The target is methylated-DNA--[protein]-cysteine S-methyltransferase from Methylophilus.

Target sequence: MKSLHDELDALVPAPFGFVGVRSDETGEVLQFLLHALPLKANPNPRAQVVADQVAAYLENPRIAWQPIQSSRGTAFQQRVWQAMRTIPVGETWTYSQLAAAVGSGPRAVANACGANPLPLFNPCHRIVASNGLGGFMQGIAGGLEIKRWLLAHEQRSQ

Starting minibinder sequence: MSRRERALRRAQRILERVRERHPDALYRVQVRAARRGPEISSLGDDEAFDADIAAALRRNGIALPEDTLADVLALLRRVFARRRR

Predicted starting complex, target first:
Amino acid sequence: MKSLHDELDALVPAPFGFVGVRSDETGEVLQFLLHALPLKANPNPRAQVVADQVAAYLENPRIAWQPIQSSRGTAFQQRVWQAMRTIPVGETWTYSQLAAAVGSGPRAVANACGANPLPLFNPCHRIVASNGLGGFMQGIAGGLEIKRWLLAHEQRSQ
Amino acid sequence: MSRRERALRRAQRILERVRERHPDALYRVQVRAARRGPEISSLGDDEAFDADIAAALRRNGIALPEDTLADVLALLRRVFARRRR
Repeated sequence: MKSLHDELDALVPAPFGFVGVRSDETGEVLQFLLHALPLKANPNPRAQVVADQVAAYLENPRIAWQPIQSSRGTAFQQRVWQAMRTIPVGETWTYSQLAAAVGSGPRAVANACGANPLPLFNPCHRIVASNGLGGFMQGIAGGLEIKRWLLAHEQRSQ
Repeated sequence: MSRRERALRRAQRILERVRERHPDALYRVQVRAARRGPEISSLGDDEAFDADIAAALRRNGIALPEDTLADVLALLRRVFARRRR
């Protein structure tokens, strides 16, 4: 049982805190946590390769991401996450635009956005509501401030 | 909870308060710490790392009492430690 703790296999400094990377024992990346606590760190060399891409993004959002293989999510969720990866740095889509791109409705794609295990790589911060930012990180405290920072970060790089 | 764990939790809270006041300065120091990649002995120390990061904190206007600084440096060593092959 894993009740002791969910250790992070890498931590990346960010102005808003730490981004945590979790991997399984085979090296598959399971999750990025945008508000990670540093006590959870248990560094792992395999996770560091992916963590270096996160660090590069935080320095310059226009990096070319190397593929991050993930088996997580339903086929529908994976289609949504792949569609959001086509949104250029510095641009946004609404939930309705994302829904149209995958042939679905706005509520279904909003749920898939909330289930995104790899924020930044799957850029769910680029999906906004028609009247504001919408949600981010399932409403955790500080989540919208991180979303706002990410969007500003991408605007500054243009 | 052990004495070591209490010290690390205190260091974590200190970092969060420093970030509230000095987010960009702390970020730069932490990037420097991550790039150094401290090597951890079985005792968990790295004097060159500690001296470098303490100086970086001072240069960036982050003043910490001595015992607080030691706890913060210990946490940063743990967070950014690199294992050798």

Every structure and outcome described here is a computed prediction, and none comes from a binding experiment.

Problem: With the starting design as the parent sequence, what does Y27M in the binder's second helix do?

Solution: The variant is expected to be a far weaker binder and is set aside. Tyr27 lies against target residues Pro13, Ala14 and Pro15, whereas with methionine the binder cannot be placed reliably. Aromatic rings pack well against proline, and a thin, flexible chain probably cannot replace that broad face.

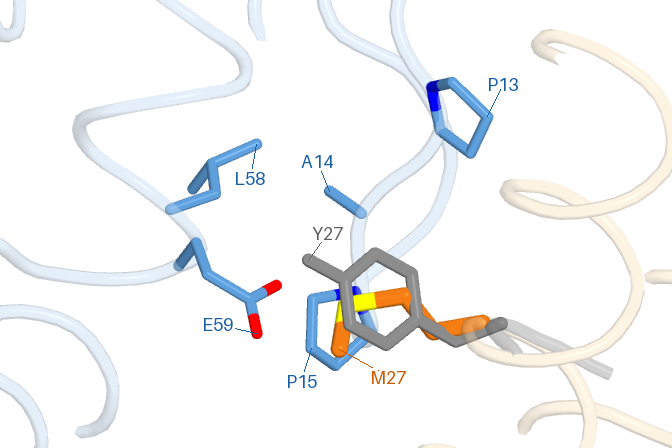
Y27M near target Pro13, Ala14, Pro15, Leu58 and Glu59, with the old side chain in gray, the new one in orange and target residues in blue. The close-ups each come from a single predicted structure, whose polar contacts are dashed; the text counts only contacts that most of the models share.

Problem: How does R35L, further along helix 2, affect the complex?

Solution: It is predicted to destabilize the complex severely, so the parent sequence stays. Arg35 forms a salt bridge with Glu59 on a target helix. Leucine has no charge to offer the carboxylate, which may be why the variant lacks a well-defined binding mode.

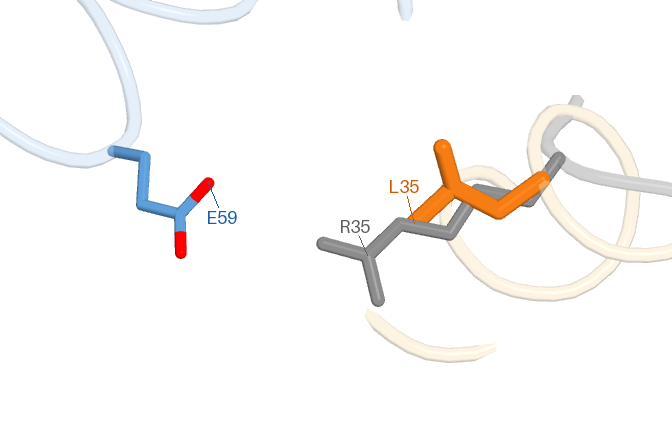
R35L beside target Glu59, with the variant overlaid on the parent's pose.

Problem: What happens when Q30V in helix 2, I40V in a loop and R78W in helix 4 are combined?

Solution: Predicted affinity is higher, and this variant becomes the parent sequence. Val30 covers target Pro13 and Phe18 as glutamine did, but with a wholly nonpolar side chain. Position 40 makes no lasting target contact in either form. Arg78 only grazed target Leu39 and Ala41, while Trp78 rests on Leu39 and Lys40, whose hydrocarbon portions suit an indole ring.

Elsewhere, binder Arg19 gains a hydrogen bond to the backbone of target Phe16 and leaves Gly17. Binder Val31 meets target Pro13, and binder Val79 trades target Leu11 for Leu39. Trp78 is a plausible contributor, but this variant alone cannot assign the credit.

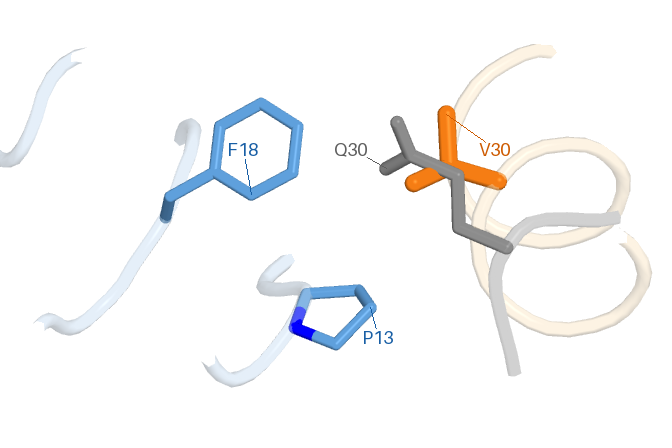
Q30V with target Pro13 and Phe18.

Problem: How does the new parent sequence respond to R35W?

Solution: The mutation is predicted to be strongly deleterious and is dropped. The arginine's salt bridge to target Glu59 is no longer possible, and no trustworthy complex emerges. Since leucine and tryptophan fare alike, nonpolar bulk seems a poor substitute for positive charge here.

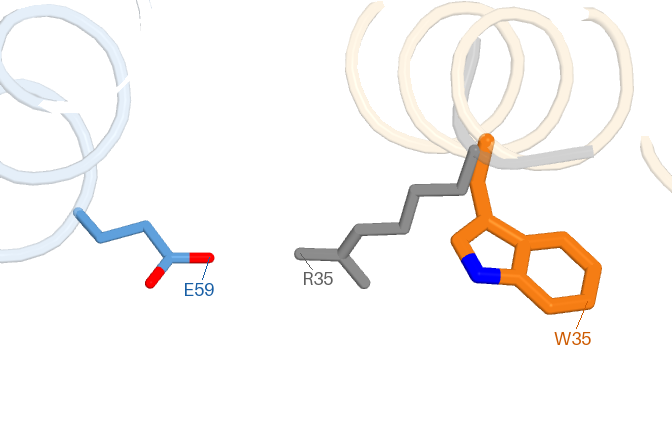
R35W near target Glu59, superimposed on the parent's pose.

Problem: What is the effect of P23E and A34L in helix 2 together with F80S in helix 4?

Solution: The variant is far inferior by the score and is not kept. In the parent sequence, Pro23 brushes target Pro15, while Ala34 and Phe80 both touch target Pro13. The variant's placement is uncertain. Leucine may crowd a tight spot and serine gives up a large nonpolar surface, but their effects cannot be separated from that of Glu23.

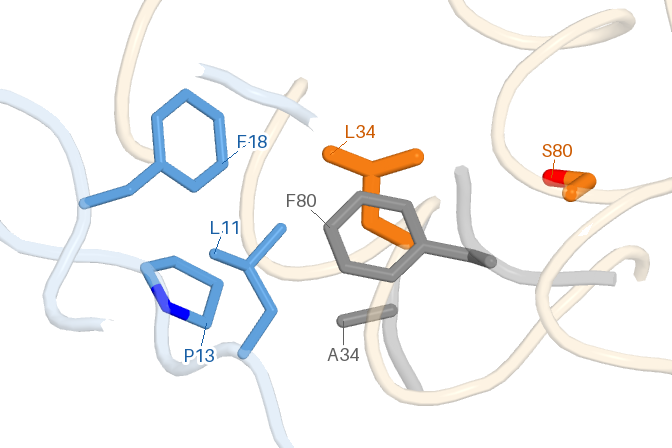
A34L and F80S with target Leu11, Pro13 and Phe18, shown in the parent's pose.

Problem: Do R19V in helix 1, plus V30K and V31I in helix 2, raise or lower predicted affinity?

Solution: Predicted affinity is much lower, and the parent sequence is retained. Binder Arg19 lies against target Phe16 and hydrogen bonds to its backbone, which a valine side chain cannot do. Binder Val30 and Val31 both cover target Pro13, with Val30 also reaching Phe18. No dependable arrangement is found for the variant. A lysine charge on this nonpolar patch is one possible cause, alongside the missing arginine and the extra bulk of isoleucine.

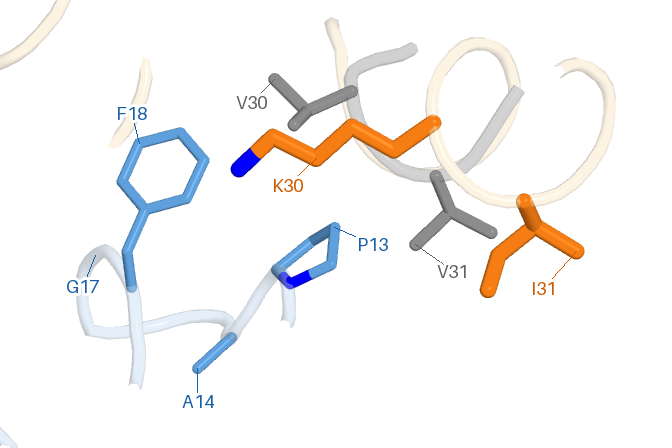
V30K and V31I around target Pro13, Ala14, Gly17 and Phe18, overlaid on the parent's pose.

Problem: What does W78A in helix 4 do on its own?

Solution: The variant is expected to be a weaker binder, so Trp78 stays. Alanine is too short to keep the tryptophan's contacts with target Leu39 and Lys40, and binder Leu75 also loses touch with target Pro38. This single mutation suggests that the large ring helps hold helix 4 against the target loop.

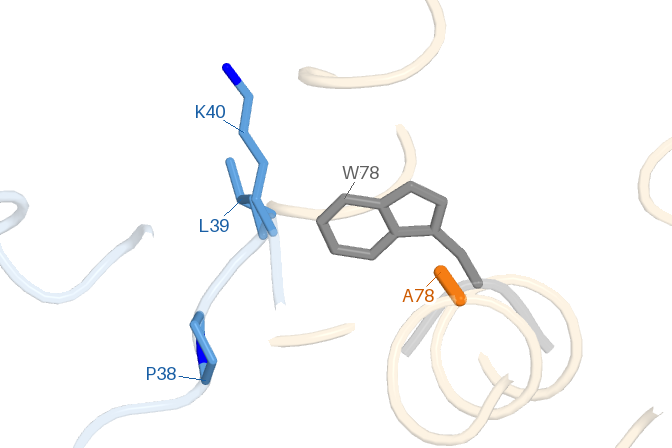
W78A opposite target Pro38, Leu39 and Lys40.

Problem: What follows from Y27W in helix 2?

Solution: The mutation is predicted to stabilize the complex and joins the parent sequence. Trp27 keeps the tyrosine's contacts with target Pro13, Ala14 and Pro15, extends to Leu58 and Glu59, and hydrogen bonds to the backbone of Pro13. The indole probably suits this site because it combines a wider aromatic face with an NH donor. In addition, binder Arg28 gains a salt bridge with target Glu59 and binder Phe80 meets target Leu11, although binder Leu75 parts from target Pro38.

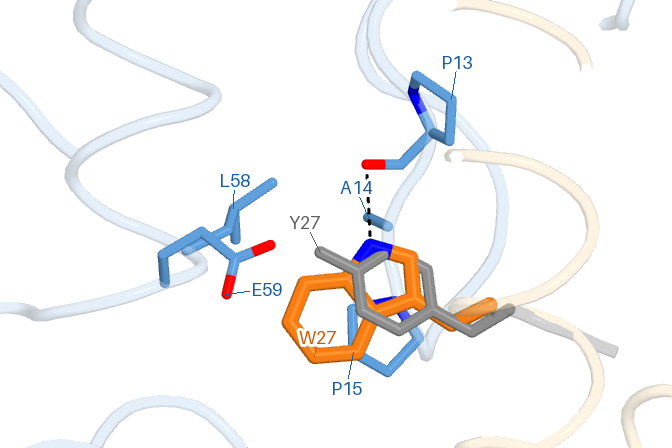
Y27W among target Pro13, Ala14, Pro15, Leu58 and Glu59.

Problem: How does L8R in helix 1 compare with this parent sequence?

Solution: It is superior by the score and is carried forward. Neither leucine nor arginine makes a persistent contact with the target, so the contacts do not explain the gain.

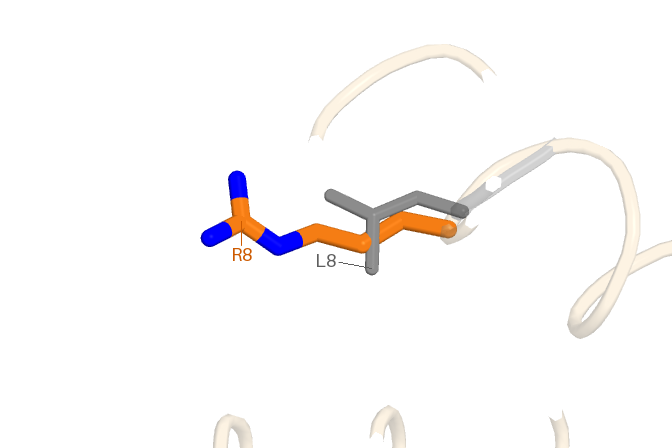
L8R, with no target residue near enough to be drawn.

Problem: What comes of combining R19V in helix 1 with W78Q and F80A in helix 4?

Solution: Together they are predicted to be highly deleterious, and none is adopted. In the parent sequence, Arg19 now lies along target Phe16 and Gly17, Trp78 covers target Leu39 and Lys40, and Phe80 touches target Leu11. The variant has no reliable docking position. Shrinking three large side chains probably removes too much packing, though each one's share is unknown.

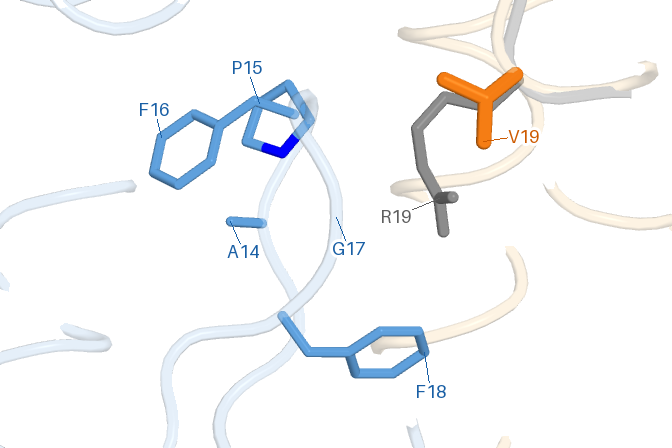
R19V beside the target stretch from Ala14 to Phe18, superimposed on the parent's pose.

Problem: How does a variant with R19Y, D24E and F80V fare?

Solution: It is expected to be a much weaker binder and is discarded. Binder Asp24, in helix 2, only skims target Pro15, and glutamate preserves its charge. The other mutations look more disruptive: tyrosine puts a rigid ring where flexible Arg19 follows target Phe16 and Gly17, and valine has less reach toward target Leu11 than Phe80. The modelled complex is too uncertain to confirm either idea.

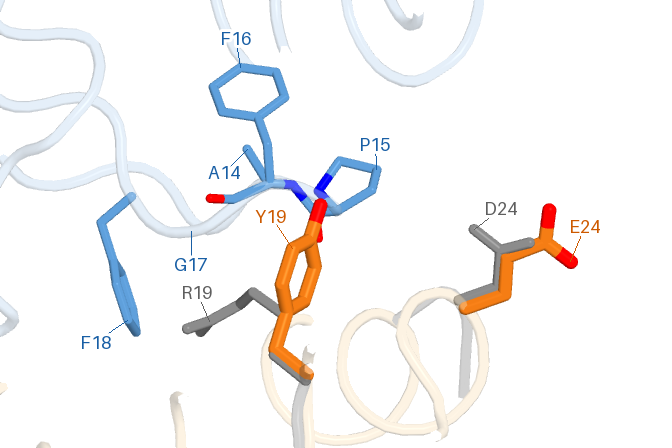
R19Y and D24E with target Ala14 through Phe18, shown in the parent's pose.

Problem: What do W27R in helix 2, R59K in helix 3 and V79K in helix 4 do together?

Solution: They are predicted to destabilize the complex greatly, leaving the parent sequence unchanged. Binder Arg59 has no regular target contact, but Trp27 spans target Pro13 to Pro15, Leu58 and Glu59, and binder Val79 sits on target Pro38 and Leu39. The variant settles into no convincing pose, perhaps because two largely nonpolar contacts now have to accommodate charged side chains.

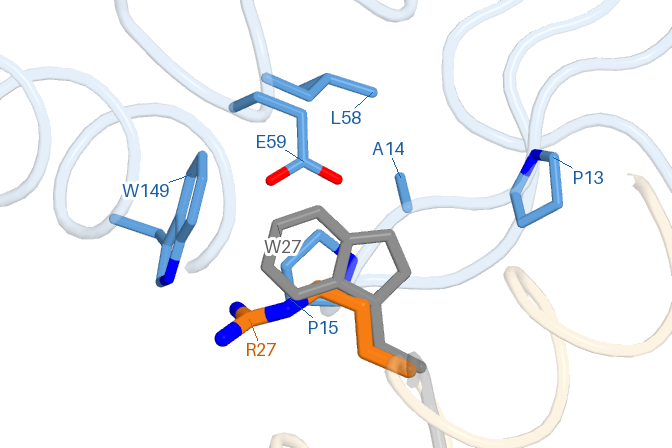
W27R near target Pro13 to Pro15, Leu58, Glu59 and Trp149, overlaid on the parent's pose.

Problem: What is the result of A34Y in helix 2?

Solution: Predicted affinity is lower, and Ala34 is retained. Alanine touches only target Pro13, while tyrosine also packs against Val12 and Ala55 and hydrogen bonds to Gln48 and Asp52. However, the salt bridge between binder Arg28 and target Glu59 disappears. The bulky ring may shift helix 2, and its hydrogen bonds may do little more than replace bonds to water. Added contacts need not improve a design.

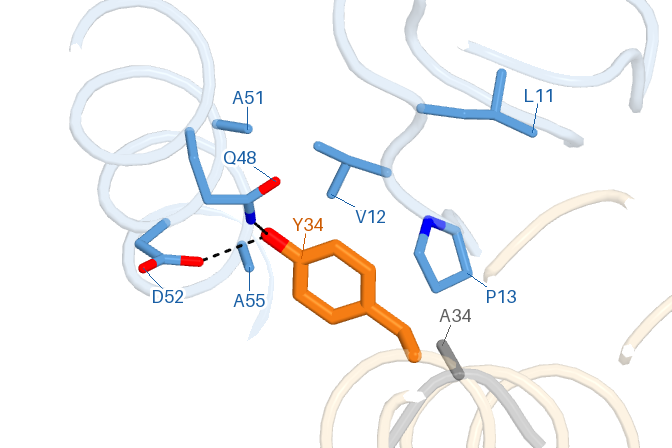
A34Y with target residues including Val12, Pro13, Gln48, Asp52 and Ala55.

Problem: What happens when W27R is the only mutation?

Solution: By the score, the variant is far inferior, so Trp27 stays. The indole's packing across target Pro13 to Pro15, Leu58 and Glu59, with its hydrogen bond to the Pro13 backbone, gives way to an ill-defined complex. Arginine can donate hydrogen bonds and could in principle pair with Glu59, yet like methionine it does poorly. The four residues seen at this position point to a need for an aromatic ring.

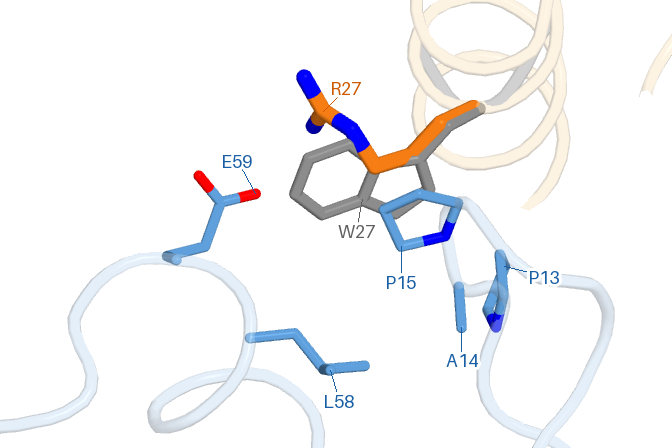
W27R with target Pro13, Ala14, Pro15, Leu58 and Glu59, superimposed on the parent's pose.

Problem: How does P23F, early in helix 2, change the design?

Solution: It is predicted to be severely deleterious and is rejected. Pro23 makes only glancing contact with target Pro15, yet with phenylalanine the binder's position becomes unreliable. So slight a contact does not explain the loss. Proline may help shape the start of the helix, or the larger ring may not fit.

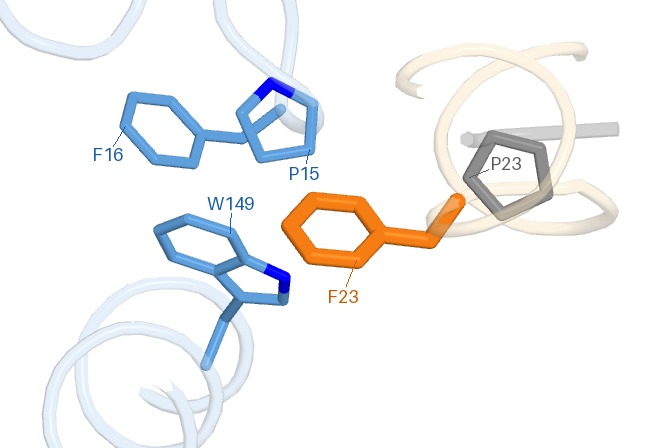
P23F near target Pro15, Phe16 and Trp149.

Problem: What is the combined effect of R19K, W78L and F80M?

Solution: A far weaker binder is expected, and the parent sequence stands. Lysine keeps the charge of the arginine beside target Phe16 and Gly17. Leucine and methionine remain nonpolar where Trp78 meets target Leu39 and Lys40 and Phe80 meets target Leu11. Even so, no credible binding mode is found, suggesting that size and shape matter at one or more of these positions.

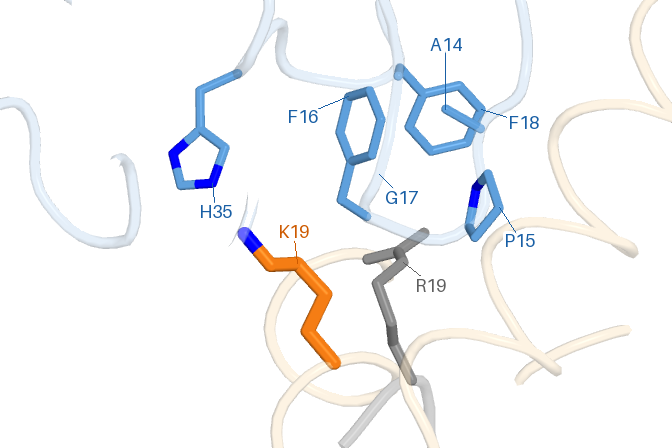
R19K with target Ala14 through Phe18 and His35, shown in the parent's pose.

The best design overall carries L8R, Y27W, Q30V, I40V and R78W. It is far superior to the start by the score, and its interface is predicted with confidence.

Its sequence is: MSRRERARRRAQRILERVRERHPDALWRVVVRAARRGPEVSSLGDDEAFDADIAAALRRNGIALPEDTLADVLALLRWVFARRRR

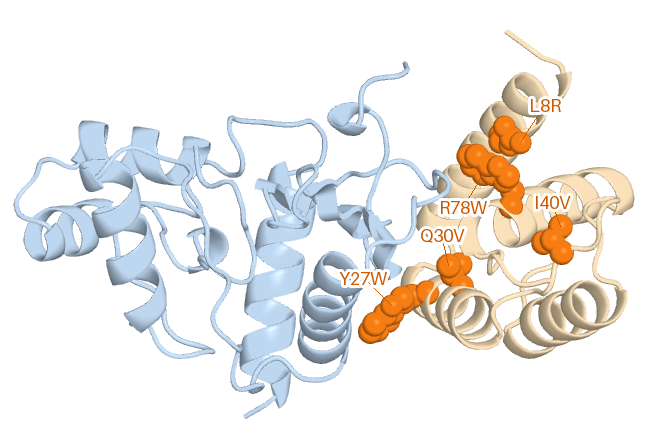
The whole final complex, with the target in pale blue, the binder in pale orange and side chains that differ from the start as orange spheres.

The predictions favor a binder whose second helix surrounds target Pro13 with nonpolar side chains. Binder position 27 does best with tryptophan, which offers both a broad ring and a hydrogen bond to the target backbone, while compact Val30, Val31 and Ala34 complete the patch. Arginine is favored near target Glu59: binder Arg35 supplies the salt bridge early on, and Arg28 does so in the final design.

On helix 4, the predictions favor a large aromatic at position 78 against target Leu39 and Lys40. Binder Val79 meets target Pro38 and Leu39, binder Phe80 meets target Leu11, and the backbone of binder Ala81 hydrogen bonds to target Lys40. From helix 1, Gln12 touches target Pro38 and Arg19 follows target Phe16 and Gly17. Arg19, Val79 and Phe80 seem worth keeping, although they are only ever changed alongside other residues. Binder Arg8 and Pro23 are also preferred, for reasons the contacts leave open.

The mutations to avoid, by these predictions, are those that remove the aromatic ring at binder position 27 or 78, make position 35 nonpolar, or put a bulky ring at 23 or 34. With less certainty, the same goes for a charge at position 30 or 79.